User: The target is a phage-related protein from Pseudomonadota, possibly one domain of it, and the binder is a 72-residue minibinder. These are the two starting sequences.
Target: MKERPILFSAPMVRALLDGSKTQTRRVVKPQPPSGWDRTCWFSAPVWGWTAQDEPSQTWHKARCPYGQPGDHIWAKETFFAYGRWEMRYSERKGRDERHFVDMTIDCDRAYQYAADNPDIPPATRGSVQPGWYKRPAIFMPRIASRIQLEITCVRVERLIDISEQDAKDEGIFEFSKNGLIDYVKGNVWETANEFSPNCFTGIYALLWESINGPGSWSANPWVWVVEFRRISE
Starting binder: MKKLDEEQLMNMFAKLFIFKETDPEEYKKKKKELKKILFESFGSDDEEFDILYEEMKDQYDKAKKEGLLIIF

Folding the sequences together gives this model.
């Protein structure tokens, strides 16, 4: 069993916490050549793609960056840490550089999370007094993570092949029906009839394009589909 | 393999955001390069890049408004 980090946006963290999100899709990198549509599981987590009519000749192979069933992933999310900024001289670079001193645990505080919308007054860099600073998800230490997931399934799919049930399991509907409806109304799926619950794949497509940019849905890339369950610590 | 530290990352994004305002062609080129660097350093995919981009943009905008930008 191995444990690896994964980043989630605040809305996706909320969906993980309420149990509505049990899978996630991430683009396979690099993508297989166009027309290589026959897939084969070699040895988890390694997958192969080959041309439809010549599966034994050459293979594009990729390893799932999150692992295989039974492995764990821990969520990184935007968080708040208690501490201060200070300047430290870097001999290697020959200059002073900004350095964040995380004092959360040392000052008997608990990390806070942007997904919870905490009422924290913003701190200004350069203050000598410790305060709460909003911290990038990528720098979250393992000890600050509150969400552990066990991978239950890994597969590859073409993005557009997502089912209505899979779209629901991506957690797109959980935060607020009104908020989700308002989001969808701002995109090409604007009619009230197109916002019905049985149209989850349309909602997911709009979310995908909001994250990955215009044209990213119609590109229909191969994606890793990682299914998981939340585990208690 | 050498990890990017937070100062390096903040400077890379700050430079990118300056190009967004001053040179859109260079912005597109540098954004693609930064995505590649982050994938190589952290394994970050496009979704994770989007999360980081928004976090860094928020920090940049706040620092610019407060007159605290430091670019190395």
């Amino acid at each position: 069993m191995k444990e690896r980090p994964i980043l989630f946006s605040a809305p996706m963290v909320r969906a993980l916490l309420d149990g509505s999100k049990t899978q996630t899709r991430r683009v396979v990198k690099p993508q297989p050549p166009s027309g290589w549509d026959r897939t084969c599981w070699f040895s988890a987590p390694v997958w192969g793609w080959t041309a439809q009519d010549e599966p034994s000749q050459t293979w594009h192979k990729a390893r799932c960056p999150y692992g295989q069933p039974g492995d764990h992933i821990w969520a990184k999310e935007t968080f708040f840490a208690y501490g201060r900024w200070e300047m430290r001289y870097s001999e290697r670079k020959g200059r002073d550089e900004r350095h964040f001193v995380d004092m959360t645990i040392d000052c008997d505080r608990a990390y806070q999370y942007a997904a919870d919308n905490p009422d924290i007054p913003p701190a200004t860099r350069g203050s000598v007094q410790p305060g709460w600073y909003k911290r990038p998800a990528i720098f979250m230490p393992r000890i600050a993570s509150r969400i552990q997931l066990e991978i239950t399934c890994v597969r590859v799919e073409r993005l557009i092949d997502i089912s209505e049930q899979d779209a629901k399991d991506e957690g797109i509907f959980e935060f607020s029906k009104n908020g989700l409806i308002d989001y969808v109304k701002g995109n090409v799926w604007e009619t009230a009839n197109e916002f019905s619950p049985n149209c989850f794949t349309g909602i997911y497509a709009l979310l995908w394009e909001s994250i990955n940019g215009p044209g990213s849905w119609s590109a229909n890339p191969w994606v890793w589909v990682v299914e998981f369950r939340r585990i208690s610590e | 393999m050498k990890k990017l530290d937070e100062e390096q990352l903040m400077n890379m994004f700050a430079k990118l955001f300056i190009f967004k305002e001053t040179d859109p062609e260079e912005y597109k080129k540098k954004k693609k390069e930064l995505k590649k660097i982050l994938f190589e350093s952290f394994g970050s995919d496009d979704e994770e890049f989007d999360i980081l981009y928004e976090e860094m943009k928020d920090q940049y905008d706040k620092a610019k408004k407060e007159g605290l930008l430091i670019i190395f």
What does the site look like?

Expert: It mixes greasy and positively charged surface. Target strand residues I6, L7 and F8 lie near I138 and F139 from a loop, while R26, R92, R98, R125 and R135 supply much of the charge. The starting binder meets this with helices 1, 2 and 3 and the loop before helix 1. Every structure and every verdict on binding here is computed, from how a structure prediction model judges the interface, and none is measured. Whether any of these designs really binds is unknown.

User: Start with I51M/F72Y. I51 is in helix 3 and F72 ends the chain. If we swap in this variant, does the binder hold onto the target any differently?

Expert: Yes, it is predicted to lose hold, by a large margin, so the starting design remains the running best. I51 sits against the target's L7, F8 and S9, and F72 only grazes R98. With both replacements the model no longer finds a dependable placement. Methionine is longer and more flexible than isoleucine, which may suit that contact less well, but the two changes can't be separated.

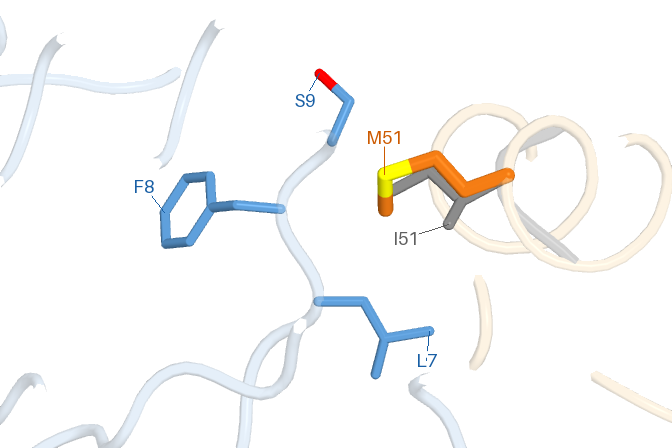
I51M, with the old side chain in gray, the new one in orange and target residues L7, F8 and S9 in blue, laid onto the earlier design's pose. These views use one predicted model apiece and draw its polar contacts as dashes; some don't hold up in repeat predictions, and the text doesn't count them.

User: Next is Q8N, in helix 1. Is its effect on affinity positive, negative, or null?

Expert: Negative, and strongly so, in the prediction; the running best stands. Q8 makes only slight contact with the target's K93, and with N8 the binder has no trustworthy pose. Asparagine keeps the amide but is shorter, so it may reach less far. So light a contact hardly accounts for so large a drop.

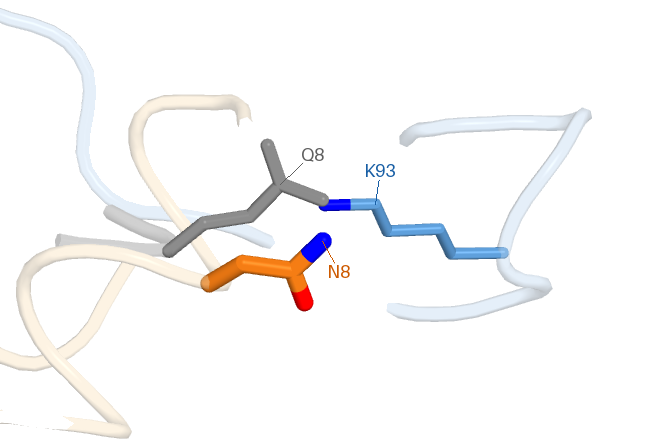
Q8N beside target residue K93, laid onto the earlier design's pose.

User: Rate E48Y, in helix 3, as positive, negative, or null for affinity.

Expert: Negative, most likely, and the predicted loss is large, so nothing is carried forward. E48 does several jobs at once: its side chain hydrogen-bonds to the backbone of the target's L7, it lies against L7, and it forms a salt bridge with R26. Y48 leaves the model without a reliable pose. Tyrosine has no negative charge to offer R26, which probably matters.

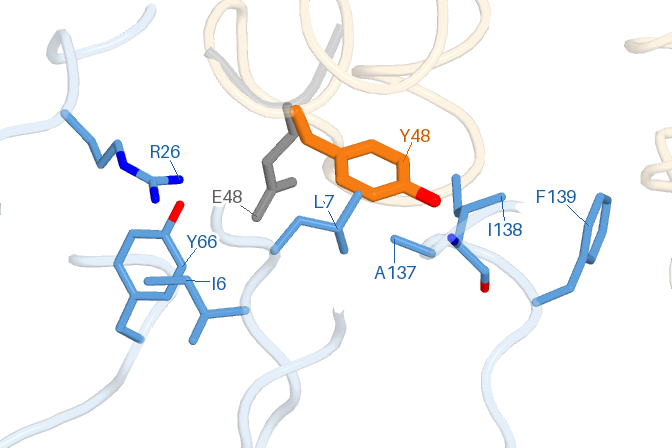
E48Y among target residues I6, L7, R26, Y66, A137, I138 and F139, laid onto the earlier design's pose.

User: State how the L68I substitution, in the loop after helix 3, alters the interaction between the binder and the target.

Expert: The interaction is diminished, and severely, according to the model; the running best is unchanged. L68 just brushes the target's T124, and with I68 the complex has no well-defined pose. Leucine and isoleucine are equally greasy and differ only in shape, so the contacts don't explain the size of this result.

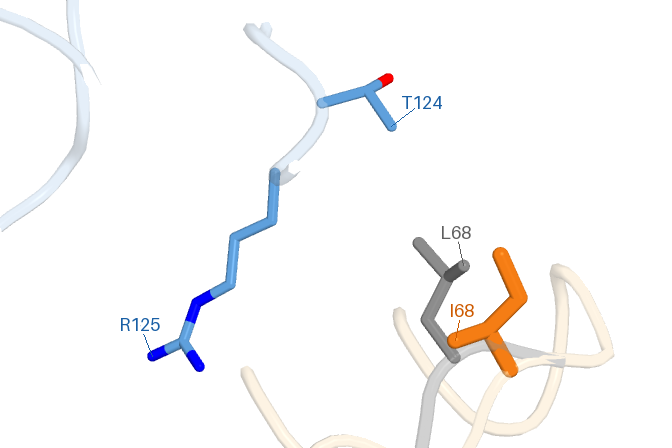
L68I near target residues T124 and R125, laid onto the earlier design's pose.

User: Does the E55Q variant, in helix 3, lose affinity for the target?

Expert: Yes, much affinity is predicted to be lost, and E55 stays. Its side chain hydrogen-bonds to the target's T78 and to the backbone of A137, and it also rests against T78, P136 and A137. Q55 gives no dependable pose. Glutamine is about the same size and can still hydrogen-bond, so the missing negative charge may be what counts, though no charged partner appears among E55's contacts.

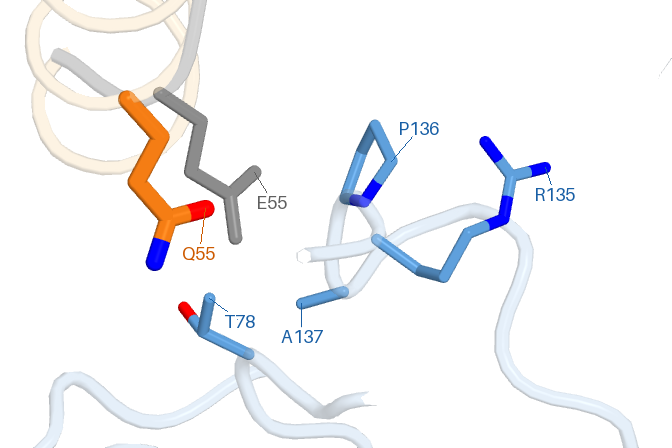
E55Q with target residues T78, R135, P136 and A137, laid onto the earlier design's pose.

User: If the E6W variant were made, in helix 1, would it lose grip on the target?

Expert: Yes, its grip would be expected to loosen a great deal, so E6 is kept. E6 pairs its charge with the target's R135 and also touches F139. W6 brings a large aromatic ring, but the model can't place the complex with any certainty. The ring can't replace the salt bridge, which is a likely part of the loss.

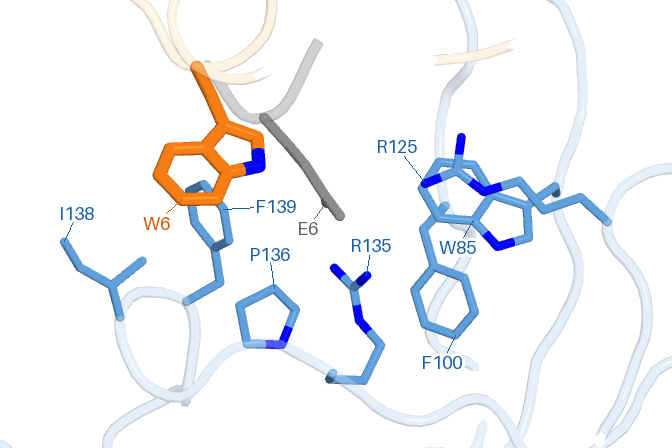
E6W among target residues W85, F100, R125, R135, P136, I138 and F139, laid onto the earlier design's pose.

User: Stay at that position with E6L, a smaller greasy side chain. If we swap it in, does the binder hold on any differently?

Expert: Yes, it too is predicted to lose hold by a large margin, and the running best doesn't move. L6 could in principle suit F139, but it has no charge for the target's R135, and again no firm pose emerges. Since tryptophan and leucine differ greatly in size and both fail in the model, the shared loss of charge is the likelier reason.

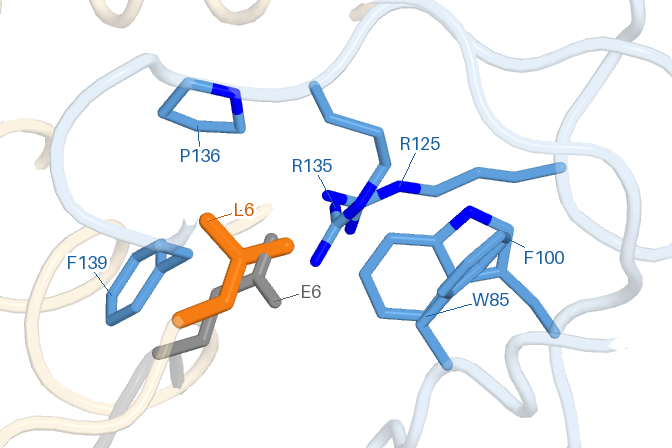
E6L with target residues W85, F100, R125, R135, P136 and F139, laid onto the earlier design's pose.

User: Now K2E, in the loop before helix 1. Is its effect on affinity positive, negative, or null?

Expert: Positive, by prediction, so K2E is carried forward and becomes the running best. K2 places a positive charge close to the target's R92, which is also positive. E2 makes no steady contact of its own here, so the gain probably comes from removing that repulsion. Elsewhere, E6 now also touches W85, while L52 gives up its contact with I138.

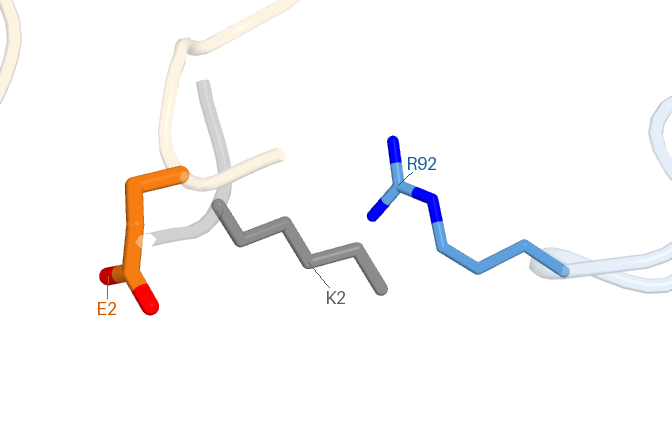
K2E near target residue R92.

User: On that new background, rate F72D, at the chain's end, as positive, negative, or null for affinity.

Expert: Negative, most likely, with a large predicted loss, so F72 stays for now. F72 has no steady contact with the target in the running best, yet with D72 the model can't settle on a pose. The contacts give no reason for this.

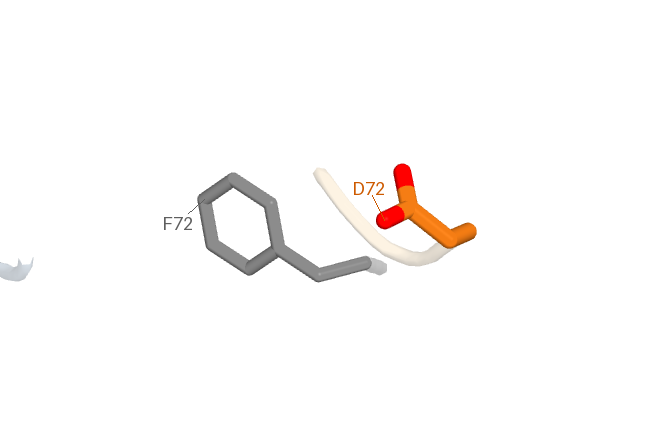
F72D, laid onto the earlier design's pose, with no target residue close enough to be drawn.

User: State how E48W/E55I, two replacements in helix 3, alters the interaction between the binder and the target.

Expert: The interaction is greatly diminished in the prediction, and neither replacement is kept. Together they remove E48's salt bridge with the target's R26 and its hydrogen bond to the backbone of L7, along with E55's hydrogen bonds to T78 and the backbone of A137. No credible pose remains. Two acids give way to uncharged side chains, a plausible cause, but this variant can't say which matters more.

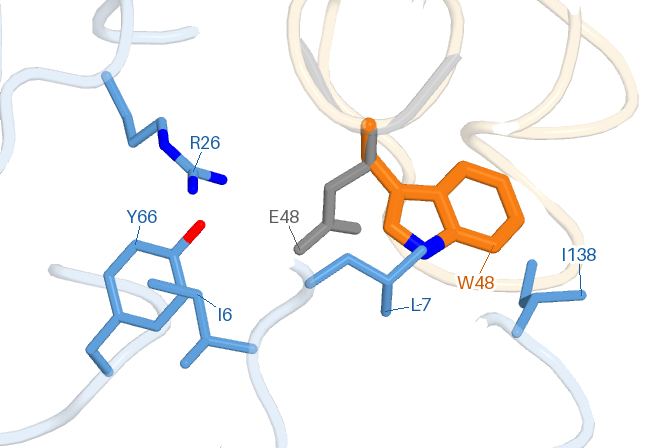
E48W with target residues I6, L7, R26, Y66 and I138, laid onto the earlier design's pose.

User: Does the L4M/I51V variant lose affinity for the target? L4 is in the first loop, I51 in helix 3.

Expert: Yes, some affinity is predicted to be lost, though the complex still has a pose, and the running best is retained. M4 gains a faint contact with the target's F139, where L4 has none. V51 still sits against L7 and S9 but no longer meets F8. Valine is smaller than isoleucine, so it probably fills this spot less well, though L4M may contribute.

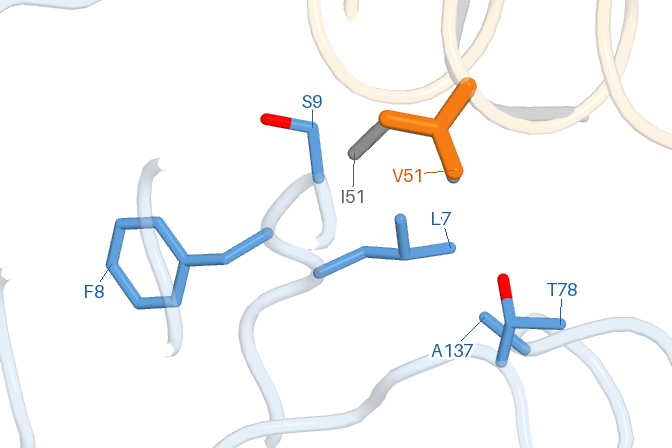
I51V with target residues L7, F8, S9, T78 and A137.

User: If the E7I/D46E variant were made, would it lose grip on the target? E7 is in helix 1, D46 in helix 3.

Expert: Yes, its grip would be expected to loosen severely, and both original residues stay. In the running best E7 only skims the target's E97 and R98, while D46 forms a salt bridge with K29. The model finds no dependable pose for the pair. I7 loses a negative charge near R98 and E46 keeps its charge on a longer side chain, so the first change may hurt more, but nothing here isolates it.

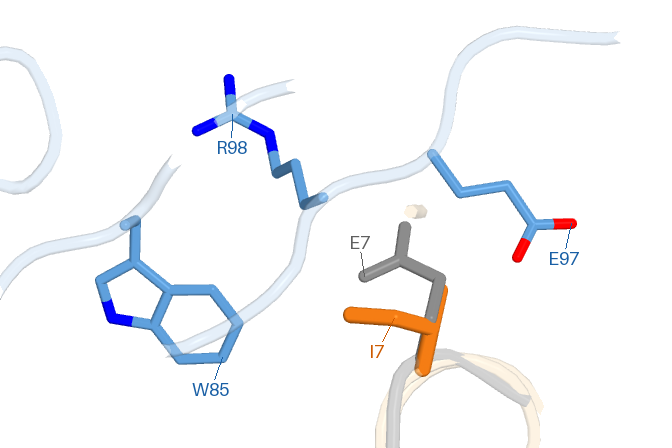
E7I with target residues W85, E97 and R98.

User: Take D50L, in helix 3. If we swap it in, does the binder hold onto the target any differently?

Expert: Yes, it is predicted to hold on better, and D50L joins K2E in the running best. Both D50 and L50 lie against the target's I211, so the partner is the same and the chemistry differs. A greasy leucine likely suits isoleucine better than a charged aspartate does.

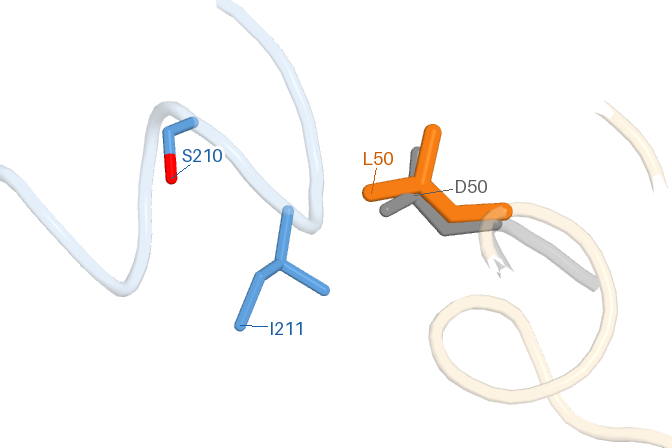
D50L with target residues S210 and I211.

User: F72D returns, this time with L68K. Is the effect of L68K/F72D on affinity positive, negative, or null?

Expert: Positive, in the model's estimate, and both replacements are carried forward. K68 now rests against the target's T124, and D72 lightly touches R95. E2 forms a salt bridge with R92 and E66 a hydrogen bond to T124, while D5 loses its salt bridge with K93. An acid near R95 is a sensible charge match, but F72D fares badly alone on an earlier background, so the gain can't be credited to it, and L68K isn't tested by itself.

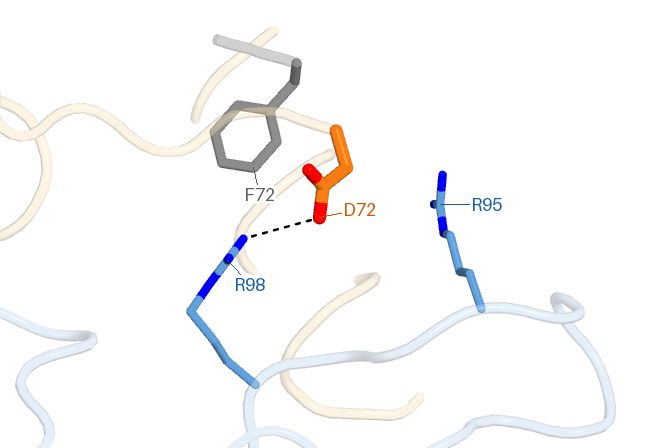
F72D with target residues R95 and R98, the old binder laid onto the new pose.

User: Rate E47D/L50A, both in helix 3, as positive, negative, or null for affinity.

Expert: Null, most likely: the prediction is about level with the running best, which stays as it is. D47 keeps the salt bridge with the target's R26 but loses contact with I211, and A50 only just reaches I211. E2 also drops its salt bridge with R92. Keeping the acid at 47 may help explain why so little changes, despite the smaller side chains.

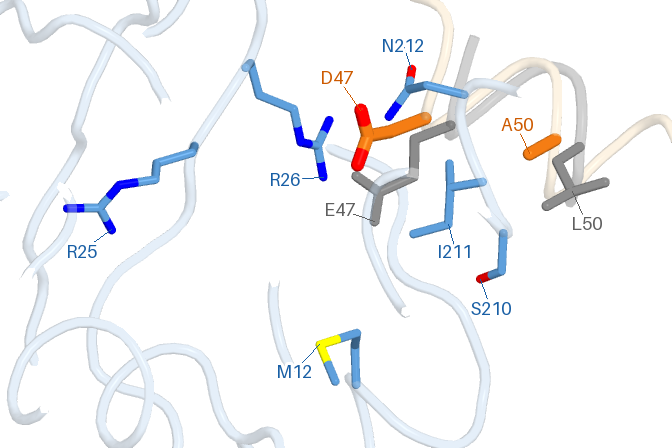
E47D and L50A with target residues M12, R25, R26, S210, I211 and N212.

User: And E47W/Q59D, also in helix 3: how does it alter the interaction between the binder and the target?

Expert: The interaction is predicted to be much diminished, so neither is adopted. W47 touches the target's M12, R26, W208 and I211, but it gives up the salt bridge with R26. D59 gains one with K134, D5 regains K93 and L52 regains I138. Against that, E2 loses R92, K62 loses its hydrogen bond to the backbone of P122, and E66 loses T124. The lost charge at 47 is a likely factor, though Q59D can't be ruled out.

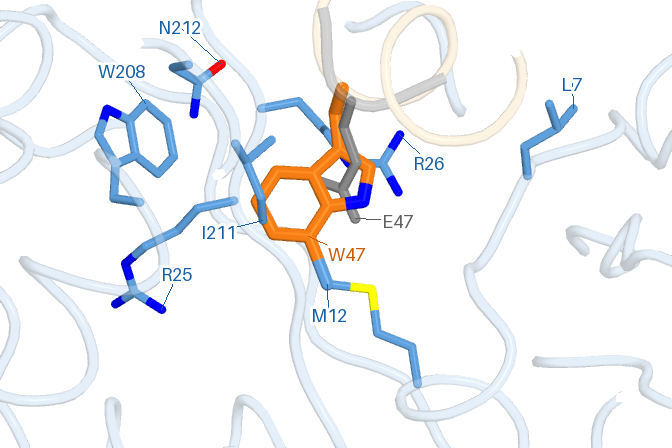
E47W with target residues L7, M12, R25, R26, W208, I211 and N212.

User: Which design comes out best overall?

Expert: The one carrying K2E, D50L, L68K and F72D, which is predicted to be far better than the start.
Final binder: MEKLDEEQLMNMFAKLFIFKETDPEEYKKKKKELKKILFESFGSDDEEFLILYEEMKDQYDKAKKEGKLIID

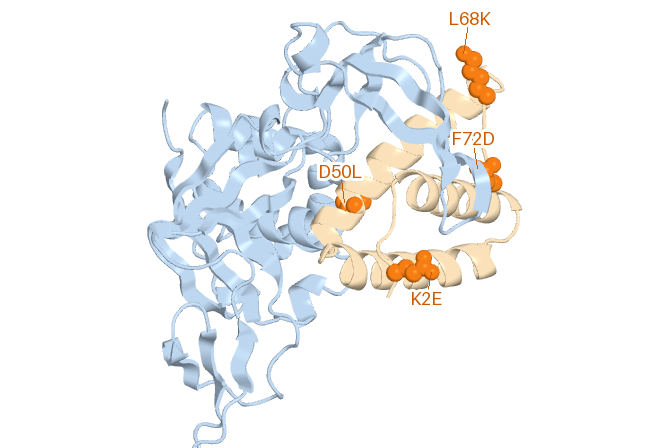
The whole final complex, target in pale blue and binder in pale orange, with the side chains that differ from the start as orange spheres.

User: So what does this target want from a binder?

Expert: The predictions favor acids facing its basic patches. E6 meets R135, E47 and E48 meet R26, and E2 meets R92. At 6 and 48, every uncharged replacement tried is predicted to do badly. At 47, aspartate is tolerated alongside L50A, while tryptophan fails alongside Q59D. E55 also looks worth keeping, for its hydrogen bonds to T78 and the backbone of A137.

Between those charges, greasy side chains suit the greasy spots: isoleucine at 51 against L7, F8 and S9, and leucine at 50 against I211. The case at 51 is tentative, since both replacements there come with a second change, and alanine at 50 costs little when paired with E47D.

What to avoid is a positive charge near R92, or trading a salt bridge for bulk. The chain's end calls for caution: L68K and F72D are favored together, but F72D alone isn't, and the contacts don't explain why.